Design review of a minibinder against a Duncaniella TrkA C-terminal domain-containing protein

The target was a TrkA C-terminal domain-containing protein from Duncaniella, possibly a single domain of it.

Target sequence: LNKNLLASSRIFQMLLDSDTSTSKCLALADAEVAEIVAREGSKITRGPVKDLKLSRDMTIAGLIRDGKGYLVSGNTVIEPGDSVVVFTLNGVIHKVEKLFK

Starting binder sequence: PSIVERFDEAIEAVEEENGVEFDEENVEYVRELFEEYGGPMAEILLEKLRQAVSSLKYAIAILYFAVQQLANEDDDDDDN

The two are predicted to dock like this:
Amino acid sequence: LNKNLLASSRIFQMLLDSDTSTSKCLALADAEVAEIVAREGSKITRGPVKDLKLSRDMTIAGLIRDGKGYLVSGNTVIEPGDSVVVFTLNGVIHKVEKLFK
Amino acid sequence: PSIVERFDEAIEAVEEENGVEFDEENVEYVRELFEEYGGPMAEILLEKLRQAVSSLKYAIAILYFAVQQLANEDDDDDDN
């Protein structure tokens, strides 16, 4: 509990302090929340999330598709045009963005 | 109002403010978690969700974290 609560607390503090409509990442933390549009042919669209062998430093939280919001599971297949909400740790957002191009 | 009623109100507010409709099965699952595991963590998560009404990406992130914190942090079936 304490370990998970500490990490969750830091992320919640970052979310509370981010009042902007832009995807700004807090410079103080290893963690970022970003919204990234998946491109056609990108690596992120190639199969169910669980099969993509994604970095342990990233998590896909949800997506918006045709005005509908979904929470993502390992069985979800991301499609071109999806606006995908990702959570990253350890400053890996630049590597993660490449998966969507 | 109950935690469930406050959750429903927060979801409706996010949907209205951002012009989005959340998948009903996803919402029902999270709603059940708030009802079953209500407590200090659930109250914190609900308050953050209410504060994030104008930011769809943060609202989605909070819902994701609610699942992780309330259901089971050791459960990796979702490959997150």
């Amino acid at each position: 509990l304490n370990k998970n609560l500490l990490a969750s607390s830091r992320i919640f503090q970052m979310l509370l302090d981010s009042d902007t409509s832009t995807s700004k990442c807090l410079a103080l933390a290893d963690a970022e929340v970003a919204e990234i549009v998946a491109r056609e042919g990108s690596k992120i669209t190639r199969g169910p999330v669980k099969d993509l062998k994604l970095s342990r430093d990233m998590t896909i939280a949800g997506l918006i598709r045709d005005g509908k919001g979904y929470l993502v599971s390992g069985n979800t297949v991301i499609e071109p045009g999806d606006s995908v909400v990702v959570f990253t740790l350890n400053g890996v957002i630049h590597k993660v963005e490449k998966l969507f191009k | 109002p109950s935690i469930v009623e406050r959750f429903d109100e927060a979801i409706e507010a996010v949907e209205e403010e951002n012009g989005v409709e959340f998948d009903e099965e996803n919402v029902e699952y999270v709603r059940e978690l708030f009802e079953e595991y209500g407590g200090p963590m659930a109250e914190i998560l609900l308050e953050k969700l209410r504060q994030a009404v104008s930011s769809l990406k943060y609202a989605i992130a909070i819902l994701y974290f609610a699942v992780q914190q309330l259901a089971n942090e050791d459960d990796d079936d979702d490959d997150n």

All structures and binding outcomes described here were predicted by computation, and none was measured.

The first variant made the binder changes N26Q/V30A/Y58F. N26 had hydrogen-bonded to the backbone of target L71, V30 had grazed that residue, and Y58 had rested on target V33. The variant was predicted to bind more tightly and became the incumbent. Q26 kept the hydrogen bond and added target Y70, A30 made no lasting contact, and F58 reached target L15, L26 and V33. Losing the hydroxyl may have suited that greasy patch, though no change was tested alone.

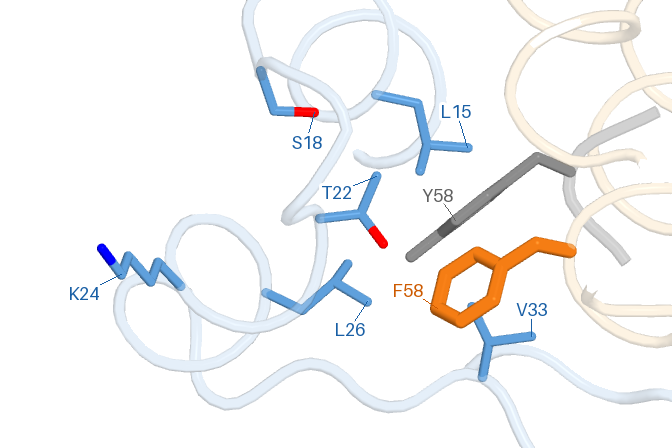
Y58F near target L15, L26 and V33, with the old side chain gray, the new one orange and target residues blue. Here and below, any dashes link polar atoms that lie close in one sampled model; a bond that most other predictions lack is treated as absent in the text.

In F22Y/L63I/D74P, the replaced F22 had lain against target G69 and L63 against target L71, while D74 had no stable contact. The calculation strongly disfavored the set and gave no reliable placement on the target. The added hydroxyl, the altered branching or a proline within a helix could each have been responsible.

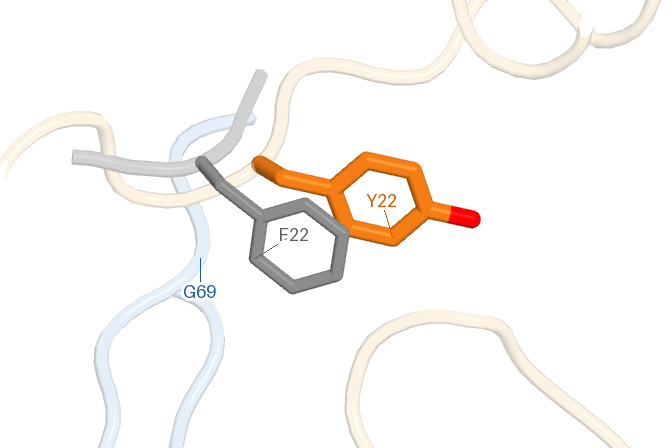
F22Y beside target G69, overlaid on the incumbent's pose.

D23G/F65W replaced an aspartate whose backbone paired with target G69 and a phenylalanine touching target S8 and F12. Predicted binding was much weaker, with no dependable complex. Glycine may have loosened the pairing loop, or tryptophan may have been too large.

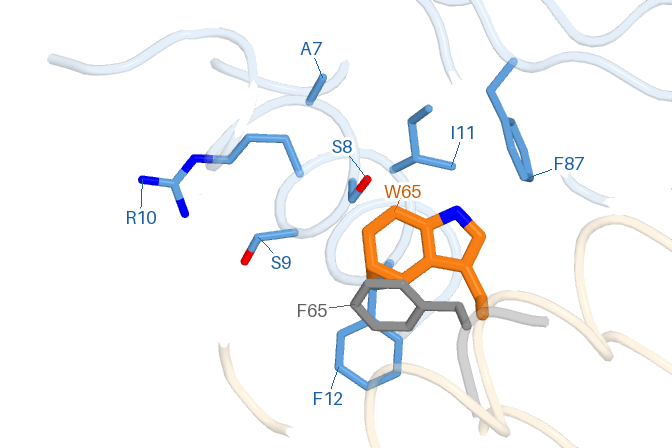
F65W among target S8, F12 and F87.

F22W/E73D enlarged the ring on target G69 and shortened a glutamate that had no steady contact. The pair was expected to hurt badly. W22 still met G69 and D73 stayed off the target, so the contacts did not explain the loss.

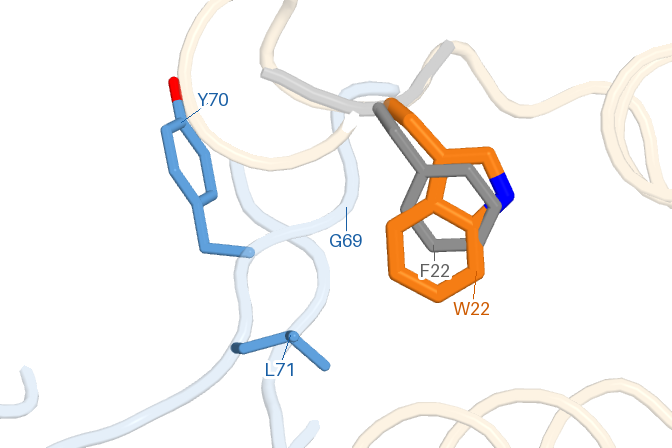
F22W near target G69, Y70 and L71.

E21D/I60K/Y64R came next. The backbone of E21 had bonded to target G67 and G69, I60 had covered target A61, G62, I64 and V85, and Y64 had lain on target T59 and A61. The variant was predicted to bind far more weakly, and its position was uncertain. Burying positive charges against this largely nonpolar strand surface was probably costly.

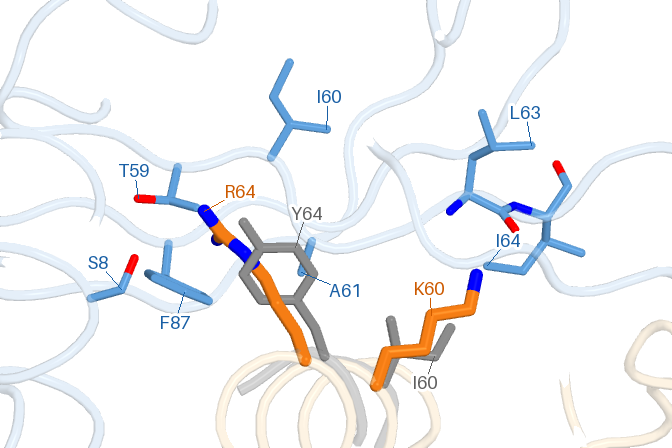
I60K and Y64R near target T59, A61 and I64, overlaid on the incumbent's pose.

K57E/I60L changed that isoleucine again, along with a lysine that touched target V33, A34 and V85 and bonded to the V33 backbone. It was heavily disfavored by the calculation, which settled on no clear binding mode. Glutamate could not donate the lysine's hydrogen bond, and leucine may have fitted the strands less well.

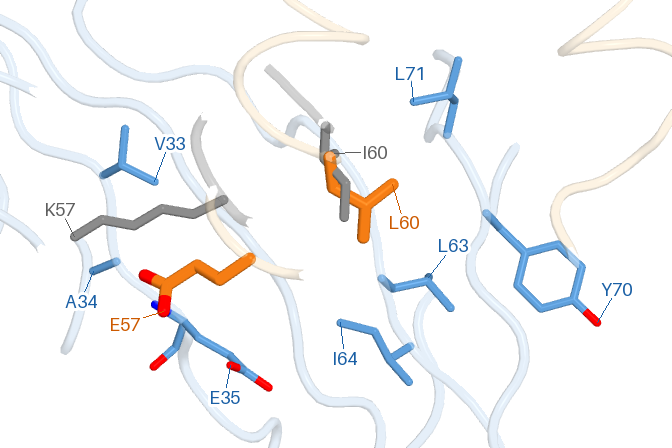
K57E and I60L near target V33, A34, E35 and I64.

E21Q/Q26E/K57M altered the residues bonded to the target backbone at G67 and G69, at L71, and at V33, respectively. Binding was expected to suffer greatly, and no trustworthy complex emerged. The side chains at 26 and 57 both lost their hydrogen-bond donors, a plausible cause.

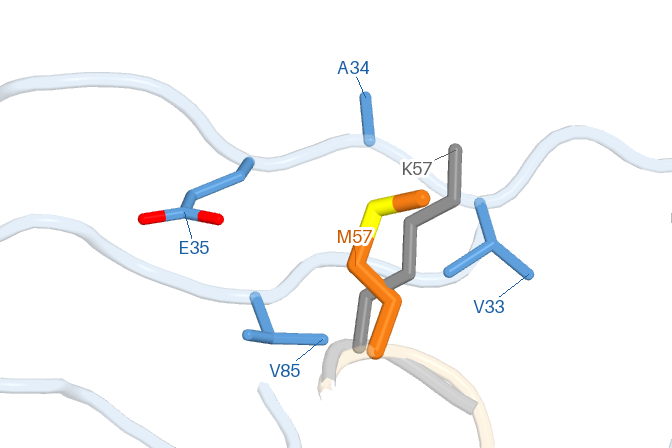
K57M near target V33, A34, E35 and V85.

F22Y/F65R exchanged the rings lying on target G69 and on target S8 and F12. The prediction was for much weaker binding, without a well-defined placement. Arginine seemed a poor partner for F12, although F22Y had already appeared in a disfavored set.

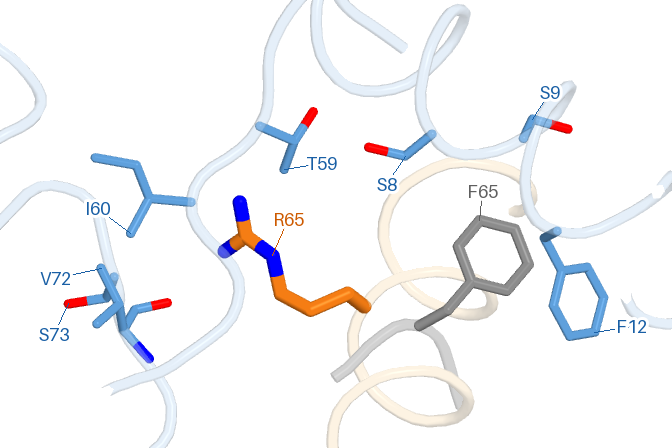
F65R near target S8, S9 and F12, overlaid on the incumbent's pose.

F22R/L45V/F65Y/D79E changed the same rings, a leucine against target F12 and a tail aspartate with no regular contact. The calculation strongly disfavored it and could not place it reliably. A shorter residue at 45 and a more polar ring at 65 may have weakened the packing around F12, but F22R was equally suspect.

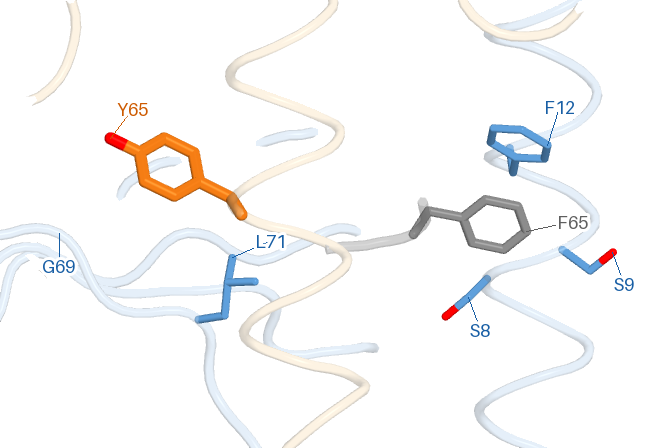
F65Y near target S8, S9 and F12, overlaid on the incumbent's pose.

In V20L/K48P/N80S, V20 had touched target I64 and K68, K48 had bonded to backbone at target L15, L16 and S18, and N80 had been free of the target. The changes were expected to hurt severely, and the modelled arrangement was unreliable. Proline removed those side-chain bonds and probably distorted the binder's third helix.

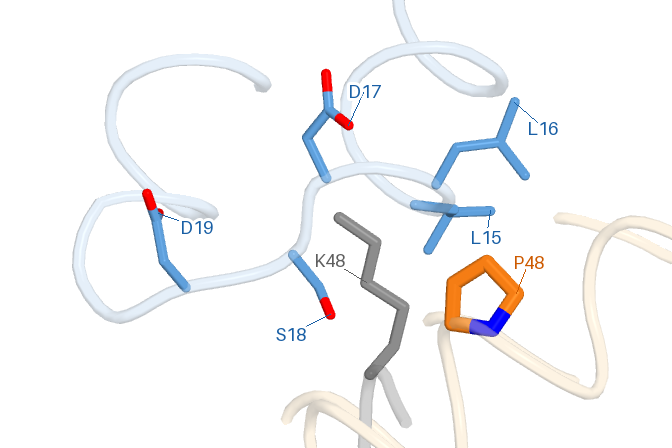
K48P beside target L15, L16, D17 and S18.

I44R/L45I replaced binder residues resting on target L16 and F12, respectively. This variant was predicted to bind more tightly and became the incumbent. R44 kept the L16 contact and formed a salt bridge with target D17, while I45 stayed on F12. Binder F65 also gained target T59, though some packing was lost elsewhere. Arginine likely suited this boundary, with its nonpolar stem on the leucine and its charged tip toward polar groups.

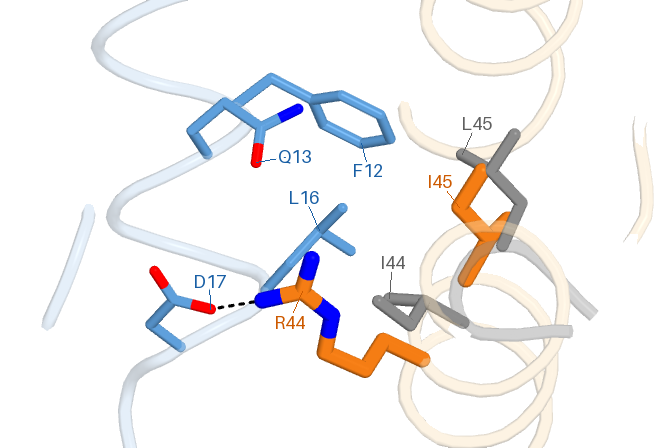
I44R and L45I near target F12, Q13, L16 and D17.

M41Y/I60M/Y64V changed a methionine that only brushed target Q13 and L16, the isoleucine on target A61, I64 and V85, and the tyrosine on target T59 and A61. The calculation disfavored it by a wide margin. Y41 reached L16, but M60 left A61 and V85 for target G62, L63 and G69, V64 lost T59, and binder R44 lost its salt bridge. The new contacts apparently did not make up for the original fit on the strands.

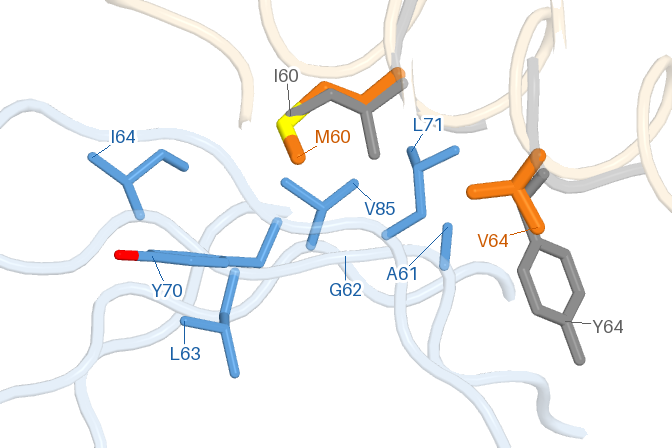
I60M and Y64V near target A61, G62, I64, L71 and V85.

F22T/L56G shrank the binder side chains on target G69 and I64. Much weaker binding was predicted, with no convincing placement. Both changes removed nonpolar surface, and glycine may also have destabilized the fourth helix.

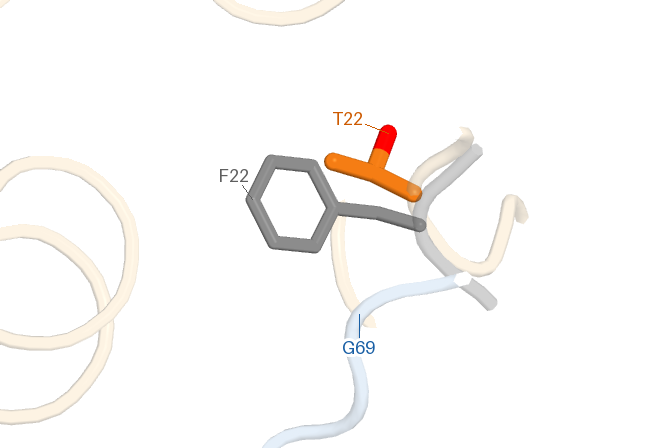
F22T beside target G69.

K48V/F58Q/I60L/L63W followed. K48 had bonded to the target S18 backbone, F58 had met target T22, S23, L26 and V33, I60 had sat on the strands, and L63 had touched target L71. The set was expected to hurt greatly. V48 made only glancing contacts, Q58 traded the ring's packing for a hydrogen bond to S23, L60 lost target A61 and I64, and W63 stayed on L71. The polar bond was probably poor compensation for the lost packing.

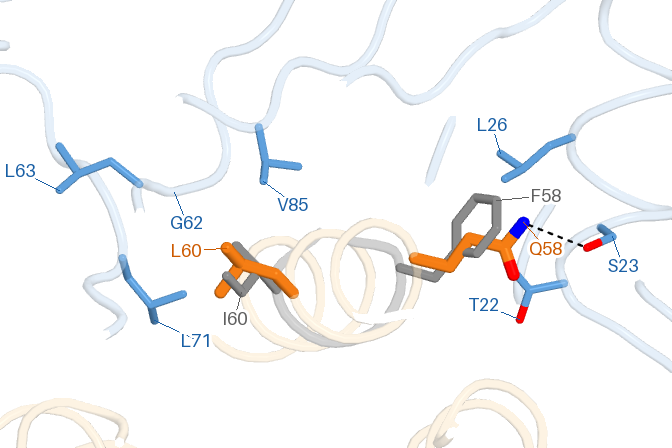
F58Q and I60L near target T22, S23, L26, G62 and V85.

D23S/Y64Q/F65L replaced the aspartate paired with target G69 and the neighboring rings that together covered target S8, F12, T59, A61 and F87. The variant was predicted to bind far more weakly and found no dependable orientation. Removing both aromatics probably left the center of the interface underfilled.

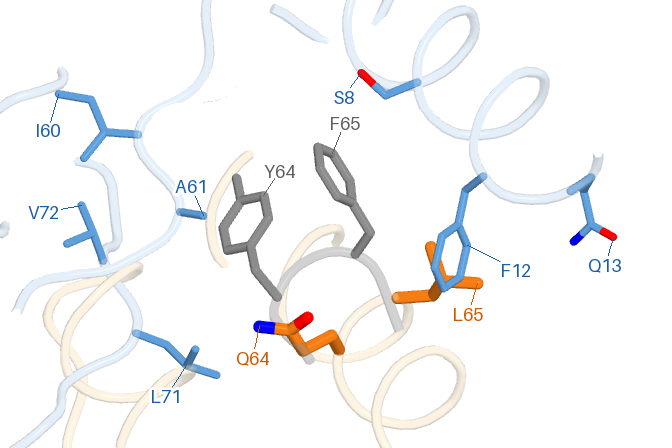
Y64Q and F65L near target S8, F12 and A61, overlaid on the incumbent's pose.

E21L/M41R/K48H changed the glutamate paired with target G67 and G69, the methionine skimming target Q13 and L16, and the lysine bonded to target S18. Predicted binding was essentially unchanged, so the incumbent stayed. L21 preserved the pairing, as expected for bonds made by the backbone. H48 bonded to the backbone of target L15 and S18, and R41 formed a salt bridge with target D17. Binder I45 and A66 both lost target F12, perhaps offsetting any gain.

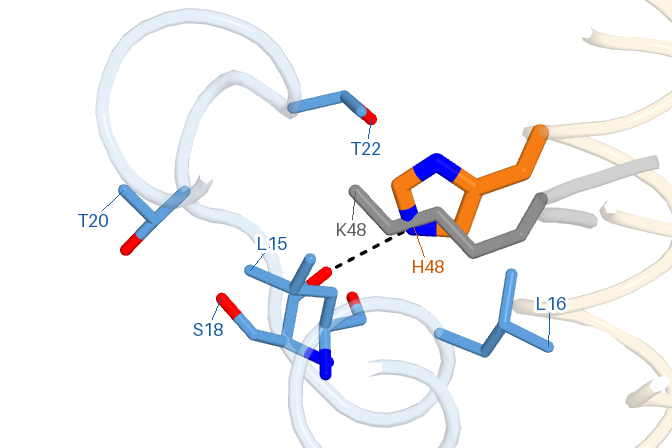
K48H near target L15, L16, S18 and T20.

A10V/A13L/Q26N/Q69E altered two alanines away from the interface, the glutamine bonded to target L71, and a glutamine bonded to target S9. The calculation favored it, and it became the incumbent. N26 kept the L71 bond, and E69 kept S9 while adding target F12. Binder R44 exchanged its salt bridge for backbone bonds to target L16 and S18. V10 and L13 stayed off the target and may have firmed up the binder's fold, but the credit could not be divided.

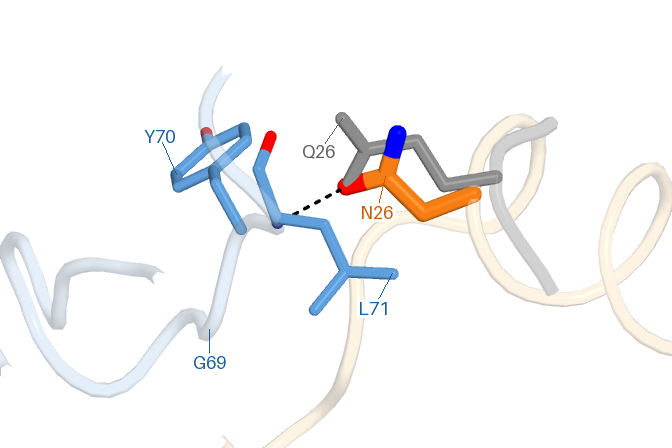
Q26N near target G69, Y70 and L71.

That variant was the best overall, with a confidently modelled interface and much tighter predicted binding than the starting design. It carried A10V/A13L/V30A/I44R/L45I/Y58F/Q69E, position 26 having returned to asparagine.

Final binder sequence: PSIVERFDEVIELVEEENGVEFDEENVEYARELFEEYGGPMAERILEKLRQAVSSLKFAIAILYFAVQELANEDDDDDDN

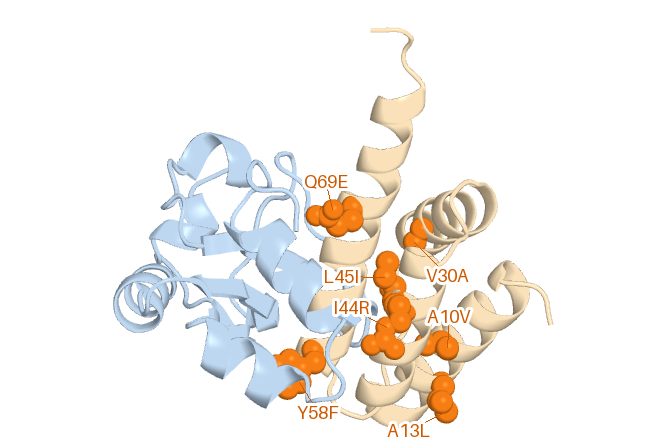
The final complex, with the target pale blue, the binder pale orange and side chains that differ from the start as orange spheres.

The predictions favored a nonpolar center built on the binder's fourth helix: L56, I60, L63 and Y64 on the target strands from T59 to L71, F58 toward target L26 and V33, and F65 against target F12 and F87. Leucine or isoleucine at binder 45 also covered F12, and K57 lay on target V33 and V85. Every variant that replaced binder F22, K57, I60, Y64 or F65 was strongly disfavored, even with similar side chains, although each included other changes.

Around that center, the predictions favored hydrogen bonds to the target's backbone. Binder 21 and 23 paired with target G67 and G69 through their own backbones, and 21 tolerated leucine. Either asparagine or glutamine at 26 served target L71, while arginine at 44 and lysine or histidine at 48 suited the helix end around target L16 and S18. A salt bridge to target D17 appeared optional. The calculations argued against charged or smaller residues in the nonpolar center, loss of the donors at the rim, and glycine or proline in the binding helices and pairing loop.